Researcher: One arginine stands out on this target, an AraC/XylS-type helix-turn-helix domain protein from Luteibacter yeojuensis. Acidic and greasy side chains from an 84-residue minibinder surround it.

The target is: MSGARPGGLGPWRLQIAQQALHPELPAGTAILAAARACGISRVHFSRMFKASMGMSPRRWHLQRRVLHAQRLLETTSASLTDIASQCGFCDQSHFTRVFRRVCHAPPGMWRKAASERLFPTHLEETA

The starting binder is: MTREERREFYRRVLKELEEMKKRYKKQGVNPSDIEEFVDQALDEIEERIKQAKKEGRTEEHAFFVYIYGVLLDVWEQLIKEEQQ

Folding the sequences together gives this model.
């Protein structure tokens, strides 16, 4: 089995890169850390990661950050400001703009919809 | 916002994007690779958002959050074109 594609990262560098692209870090920080762990420049790393994964490290990392945010929205009562910080977004405005574009719903509506899915509506005998 | 203010705002957006494109070309970013440009631009815009917020510059903060959204829209269009 081929360990690496021409122009791409080998299997071990790819694993290291994916681990360094931690969803709690800002994208710039995570990408620089991954490039350093691979011993190459940020621009070179981005090209090689895309060759191996079929998408840029920023796009891959963004998917992970959004997934992490969705889980925090579903499983905690953390504020949108706290979730933005915990998922490496600059602030709530930045987080909301990104989340809405990726998930096609505002984070608050996502939380409400997820709450109804996890706790389906049924009649309580008392309010 | 007046019509003139809206026009000036969009002019600022286009000027910022063109200046970023020129700088990145000097740094070895292929100007024909829009995804590579957008990737590097998003990194710079994130820093500008953080700086503007820290310094209390609300208009500048809103400007760069807006540009961030524009760049995401460009990126999404590129992905759609690649899938066709």
């Amino acid at each position: 089995m081929s360990g690496a594609r021409p122009g791409g990262l080998g299997p071990w560098r790819l694993q290291i890169a994916q681990q360094a692209l931690h969803p709690e870090l800002p994208a710039g920080t995570a990408i620089l850390a991954a490039a350093r762990a691979c011993g190459i420049s940020r621009v070179h790393f981005s090209r090689m990661f895309k060759a191996s994964m079929g998408m840029s490290p920023r796009r891959w990392h963004l998917q992970r950050r959004v997934l992490h945010a969705q889980r925090l929205l579903e499983t905690t009562s953390a504020s949108l400001t706290d979730i933005a910080s915990q998922c490496g977004f600059c602030d709530q405005s930045h987080f909301t703009r990104v989340f809405r574009r990726v998930c096609h719903a505002p984070p608050g509506m996502w939380r409400k919809a997820a709450s109804e899915r996890l706790f389906p509506t049924h009649l309580e005998e008392t309010a | 916002m007046t019509r003139e203010e809206r026009r000036e705002f969009y002019r600022r957006v286009l000027k910022e994007l063109e200046e970023m494109k020129k700088r990145y070309k000097k740094q070895g970013v292929n100007p024909s690779d829009i995804e590579e440009f957008v990737d590097q631009a998003l990194d710079e815009i994130e820093e500008r958002i953080k700086q503007a917020k820290k310094e209390g510059r609300t208009e500048e903060h809103a400007f760069f959050v807006y540009i961030y959204g524009v760049l995401l829209d460009v990126w999404e269009q590129l992905i759609k074109e690649e899938q066709q």

Modeller: That is the target's Arg58, which the binder meets with its second and third helices. Every structure and outcome here is a computed prediction, plausible but unmeasured.

Researcher: Take binder changes Glu35→Ile, Tyr68→Ile and Leu72→Gly. Glu35 pairs with target Lys50, Tyr68 lies against target His94 and Val98, and Leu72 against Val98 and Arg101. Is this a predicted improvement?

Modeller: No, a step backward. Ile35 loses the salt bridge, Ile68 keeps only His94, and Gly72 hardly reaches Arg101. Lost charge pairing and lost packing could both contribute.

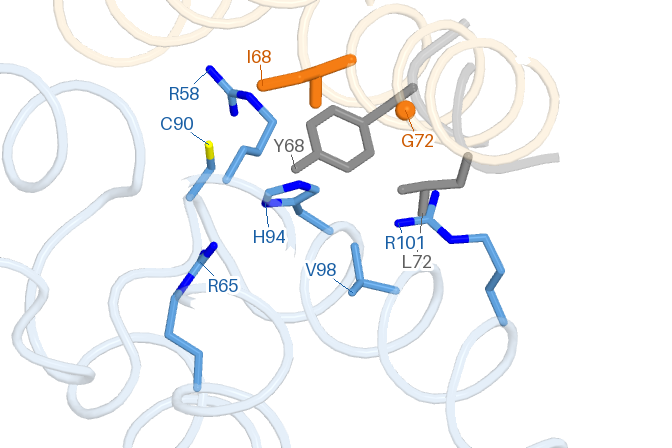
Tyr68→Ile and Leu72→Gly near target His94, Val98 and Arg101, with old side chains gray, new ones orange and target residues blue. Throughout, dashed lines are the polar contacts of just the one model drawn; the text follows the consensus of the predictions, so the two can differ.

Researcher: Loop residue Ser32 has no lasting target contact. Can Ser32→Phe out-bind the starting design?

Modeller: No, the prediction is a tie. The ring finds no stable partner either.

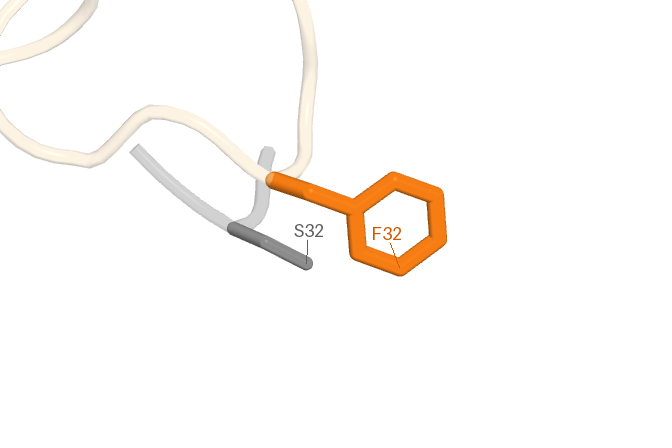
Ser32→Phe, with no target residue close enough to draw.

Researcher: Gly69, in the third helix, makes a backbone hydrogen bond with target Arg101. What does Gly69→Val do to complex formation?

Modeller: It is predicted to favour it, and this becomes the working design. Valine rests against target Arg97 and Arg101, probably filling space beside their greasy stems.

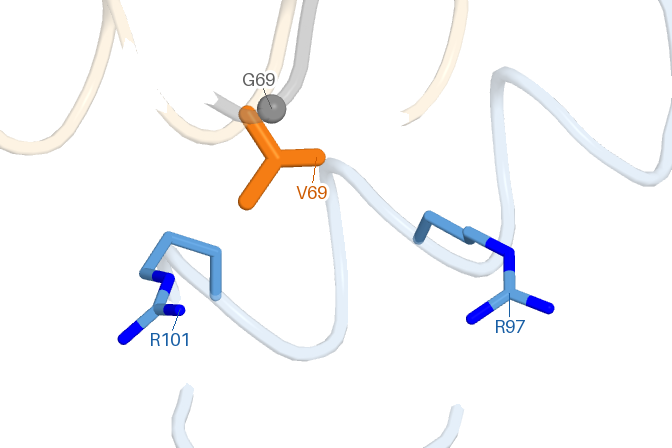
Gly69→Val with target Arg97 and Arg101.

Researcher: Consider Ser32→Phe, Glu36→Tyr and Tyr66→Asp together. Only Glu36 has a steady partner, bridging to target Arg47. Does the model show an improvement?

Modeller: Yes, and all three carry forward. Tyr36 leans on target Val43, Asp66 pairs with target Arg97, and Phe32 stays unengaged. Either new contact could explain the gain.

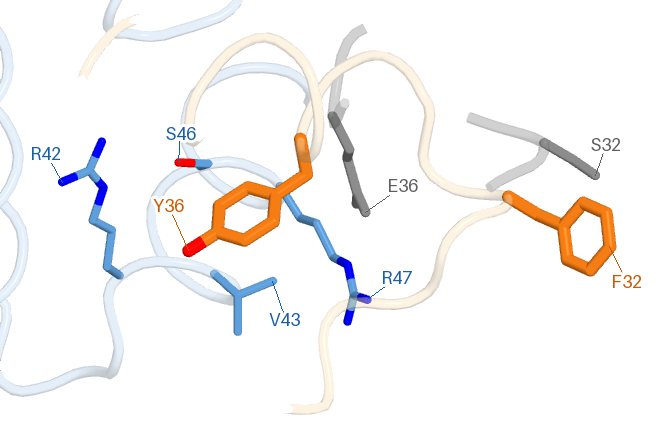
Glu36→Tyr and Ser32→Phe near target Arg42, Val43, Ser46 and Arg47.

Researcher: Second-helix Asp39 and Asp43 both pair with target Arg42 and Arg58, while Glu82 grazes target Lys50. Can Asp39→Glu, Asp43→Asn and Glu82→Asp out-bind the working design?

Modeller: No, the mutant is predicted to fall short. Asp82 gains a salt bridge to Lys50, but Glu39 bridges only to Arg42, and Asn43 merely hydrogen-bonds to Arg58. Thinning that charge network is a plausible cost.

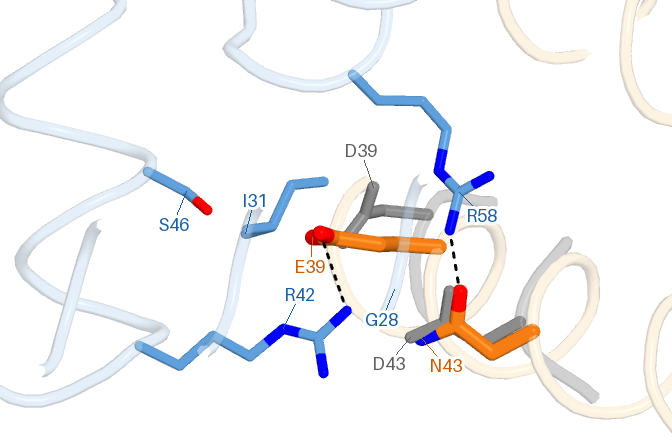
Asp39→Glu and Asp43→Asn with target Arg42 and Arg58.

Researcher: Val69 rests on target Arg97. How does Val69→Asp affect complex formation?

Modeller: It is predicted to disfavour it strongly, although Asp69 forms salt bridges with target Arg97 and Arg101. Stripping water from a carboxylate here may cost more than the pairing repays.

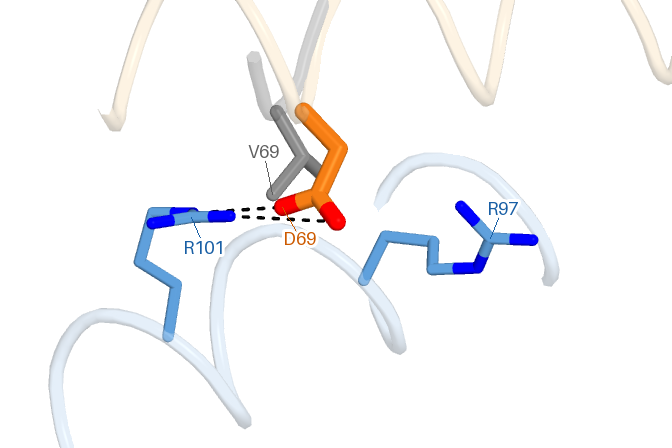
Val69→Asp with target Arg97 and Arg101.

Researcher: Third-helix Trp75 lies against target Ser56 and Arg59. Is Trp75→Met expected to improve on the working design?

Modeller: Yes, and it is kept. Methionine only brushes target Ser56 and Arg58, while binder Leu72 gains contact with target Leu62. A slimmer side chain may let the helix settle, though the contacts give no clear explanation.

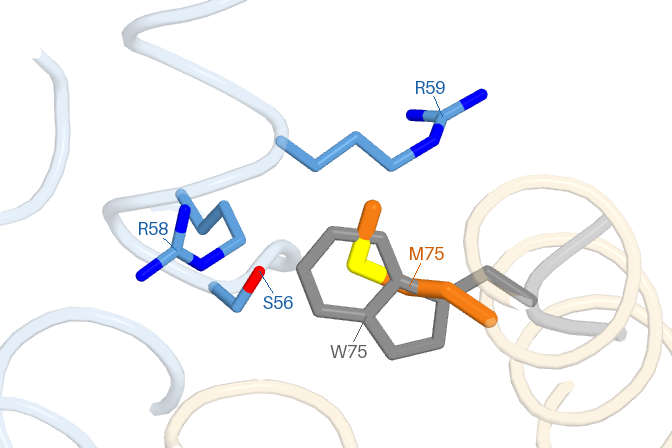
Trp75→Met with target Ser56, Arg58 and Arg59.

Researcher: Asp39 pairs with target Arg42 and Arg58, Leu72 covers target Leu62, Val98 and Arg101, and Ile79 touches target Arg59. Can Asp39→Glu, Leu72→Glu and Ile79→Leu out-bind the working design?

Modeller: No, the prediction falls far short. Glu39 keeps Arg58 but loses Arg42, Glu72 trades its packing for a hydrogen bond to target His94, and Leu79 still meets Arg59. I suspect the charge on a greasy patch, but that change is not isolated.

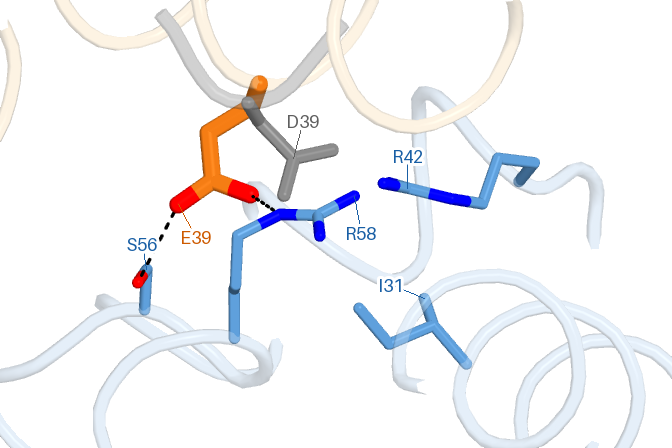
Asp39→Glu with target Arg42, Ser56 and Arg58.

Researcher: Val65 sits on target His94 and Arg97, Ile67 has no steady target partner, and Ile79 touches target Arg59. What do Val65→Ile, Ile67→Phe and Ile79→Val do to complex formation?

Modeller: They are predicted to favour it, and all join the working design. Ile65 also reaches target Ser93, Phe67 stays off the interface, and Val79 keeps Arg59. Fuller packing at 65 may help, though the credit belongs to the set.

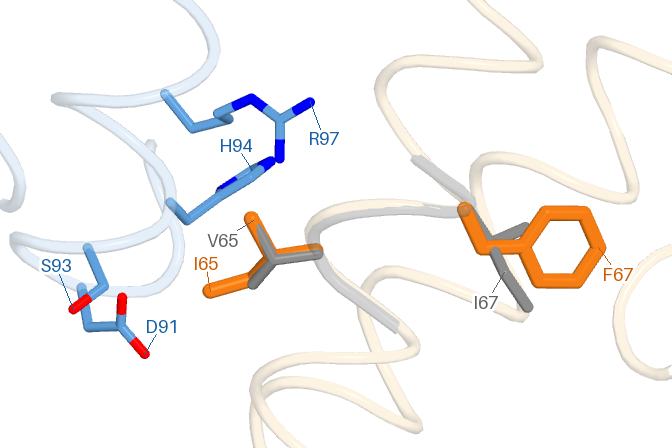
Val65→Ile and Ile67→Phe near target Ser93, His94 and Arg97.

Researcher: Glu46 lies against target Cys90, Tyr68 against target His94 and Val98, and Val69 against target Arg97 and Arg101. Are Glu46→Asp, Tyr68→Glu and Val69→Gln a predicted improvement?

Modeller: No, a large step backward. Asp46 and Gln69 only skim the target, Glu68 just hydrogen-bonds to His94, and binder Leu72 loses Val98. Polar contacts seem a poor substitute for this packing.

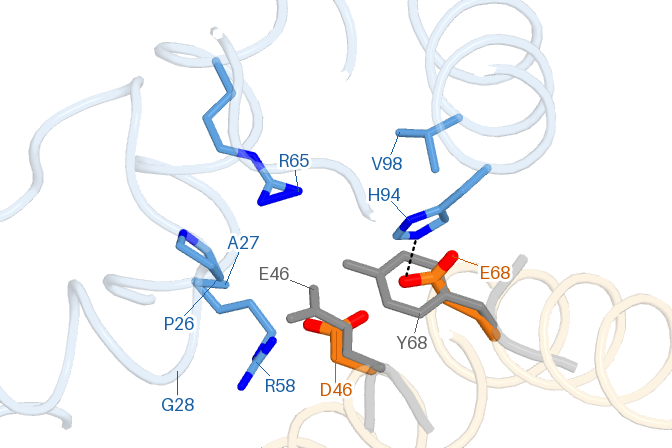
Glu46→Asp and Tyr68→Glu near target Arg58, His94 and Val98.

Researcher: Val79 touches target Arg59. Can Val79→Arg out-bind the working design?

Modeller: No, they tie in the model, so valine stays. Arg79 still lies against Arg59 despite their like charges, perhaps because water screens them near the helix end.

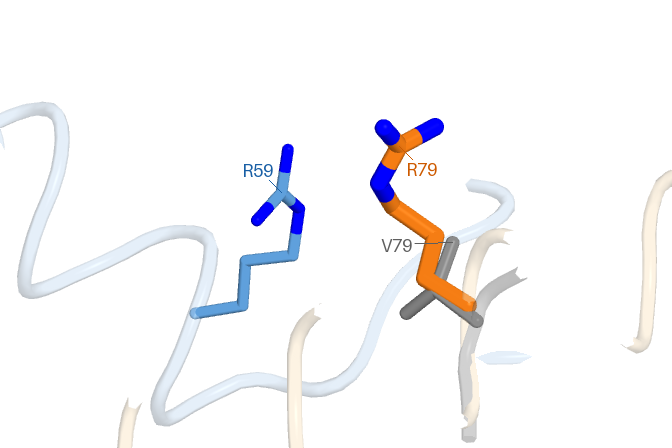
Val79→Arg with target Arg59.

Researcher: Asp73 pairs with target Arg101. How does Asp73→Glu affect complex formation?

Modeller: It is predicted to leave it unaffected, so aspartate stays. Glutamate keeps the bridge and adds packing, while binder Glu76 switches from target Arg59 to Arg101. Either acid seems to serve.

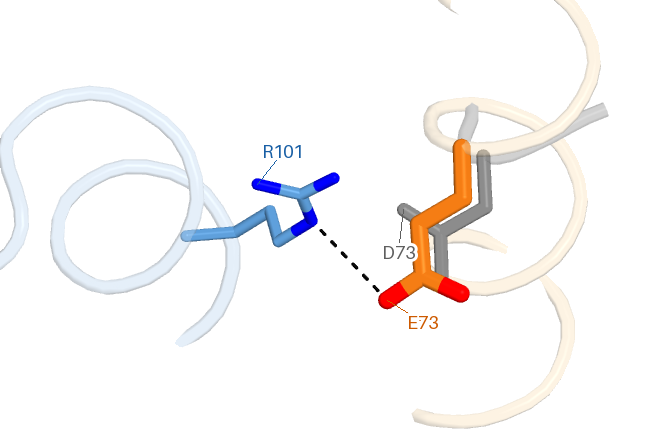
Asp73→Glu with target Arg101.

Researcher: Tyr36 leans on target Arg42 and Val43. Is Tyr36→Phe a predicted improvement?

Modeller: No, roughly equal, and tyrosine remains. Phenylalanine makes the same contacts, suggesting the hydroxyl is dispensable.

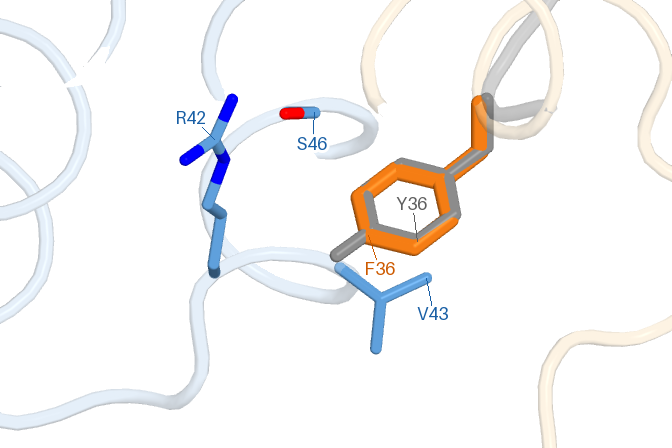
Tyr36→Phe with target Arg42, Val43 and Ser46.

Researcher: Glu82, near the binder's C-terminus, now bridges to target Lys50. Can Glu82→Ala out-bind the working design?

Modeller: No, it is expected to fall short. Alanine loses that bridge, and binder Glu35 stops packing against the lysine. Binder Phe32 gains contacts with target Val43, Ser46 and Arg47, apparently without making up the loss.

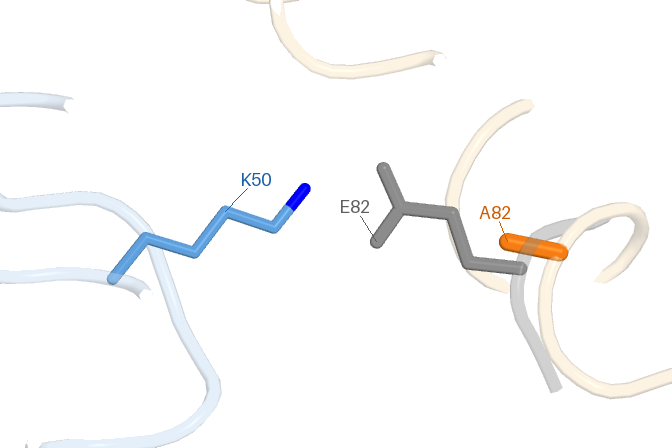
Glu82→Ala with target Lys50.

Researcher: Second-helix Leu42 presses against target Arg58. What does Leu42→Gln do to complex formation?

Modeller: It is predicted to make little difference, so leucine stays. Glutamine also lies along Arg58. Binder Glu46 gains a bridge to that arginine while Met75 loses contact, and these shifts may cancel.

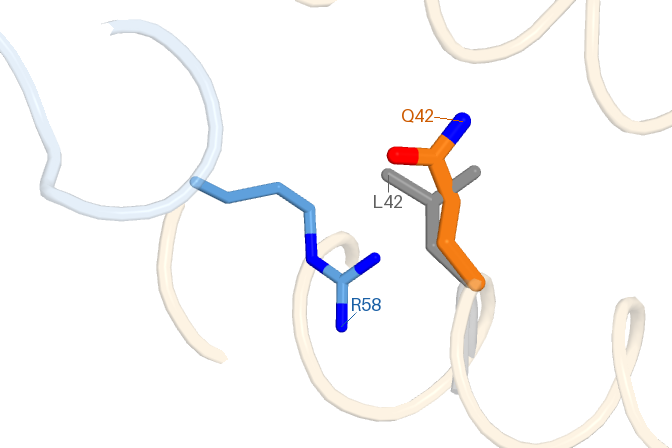
Leu42→Gln with target Arg58.

Researcher: Combine Tyr36→Phe, Leu42→Gln and Val69→Asp. The old residues touch target Arg42 and Val43, Arg58, and Arg97 and Arg101, respectively. Is that a predicted improvement?

Modeller: No, a step backward. Phe36 and Gln42 keep their contacts and Asp69 bridges to Arg97 and Arg101, but binder Leu72 loses target Leu62 and Val98. Aspartate is the likely cause, since it does harm alone and the other changes individually do not.

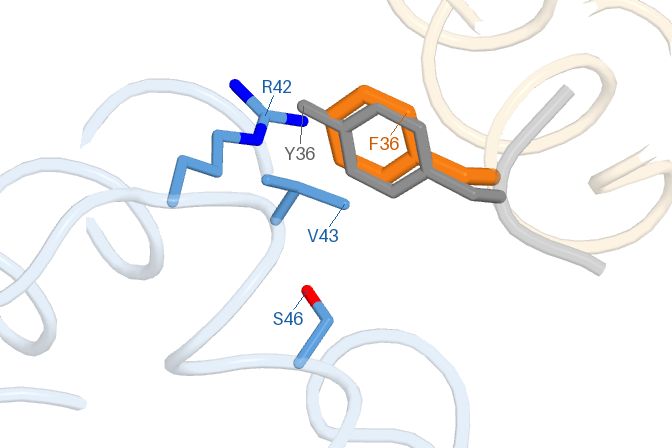
Tyr36→Phe with target Arg42, Val43 and Ser46.

Researcher: Which design comes out best?

Modeller: The one carrying Ser32→Phe, Glu36→Tyr, Val65→Ile, Tyr66→Asp, Ile67→Phe, Gly69→Val, Trp75→Met and Ile79→Val. It is predicted to bind far better than the start, with a confidently modelled interface.

Its sequence is: MTREERREFYRRVLKELEEMKKRYKKQGVNPFDIEYFVDQALDEIEERIKQAKKEGRTEEHAFFIDFYVVLLDVMEQLVKEEQQ

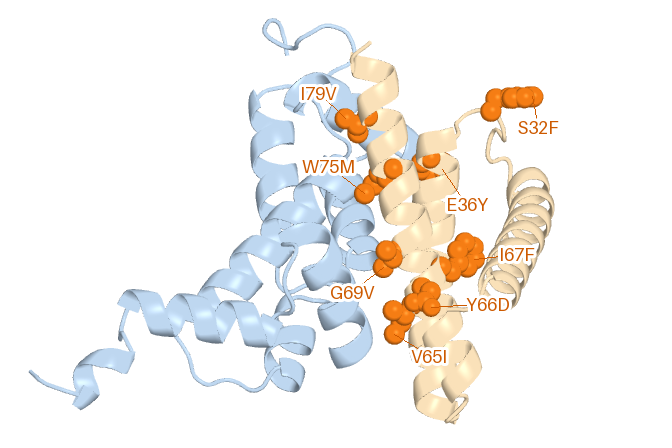
The final complex, with the target pale blue, the binder pale orange and side chains that differ from the start as orange spheres.

Researcher: What does this target want from a binder?

Modeller: The predictions favour nonpolar packing with acids around it. On the third helix, Ile65, Tyr68, Val69 and Leu72 cover the patch around target His94, Val98 and the stems of Arg97 and Arg101. Valine at 69 and methionine rather than tryptophan at 75 each help as single changes.

Around that patch, they favour keeping binder Asp39 and Asp43 against target Arg42 and Arg58, Asp66 against Arg97, an acid at 73 against Arg101, and Glu35 and Glu82 against Lys50. Of these, only Glu82 has its value shown by removal alone. Binder position 36 accepts tyrosine or phenylalanine, 42 tolerates glutamine, and 79 even takes arginine.

The predictions argue against aspartate at 69 and, from combined changes only, against shrinking or charging 68 and 72 or lengthening Asp39. Even on this arginine-rich surface, a new salt bridge may not repay lost packing.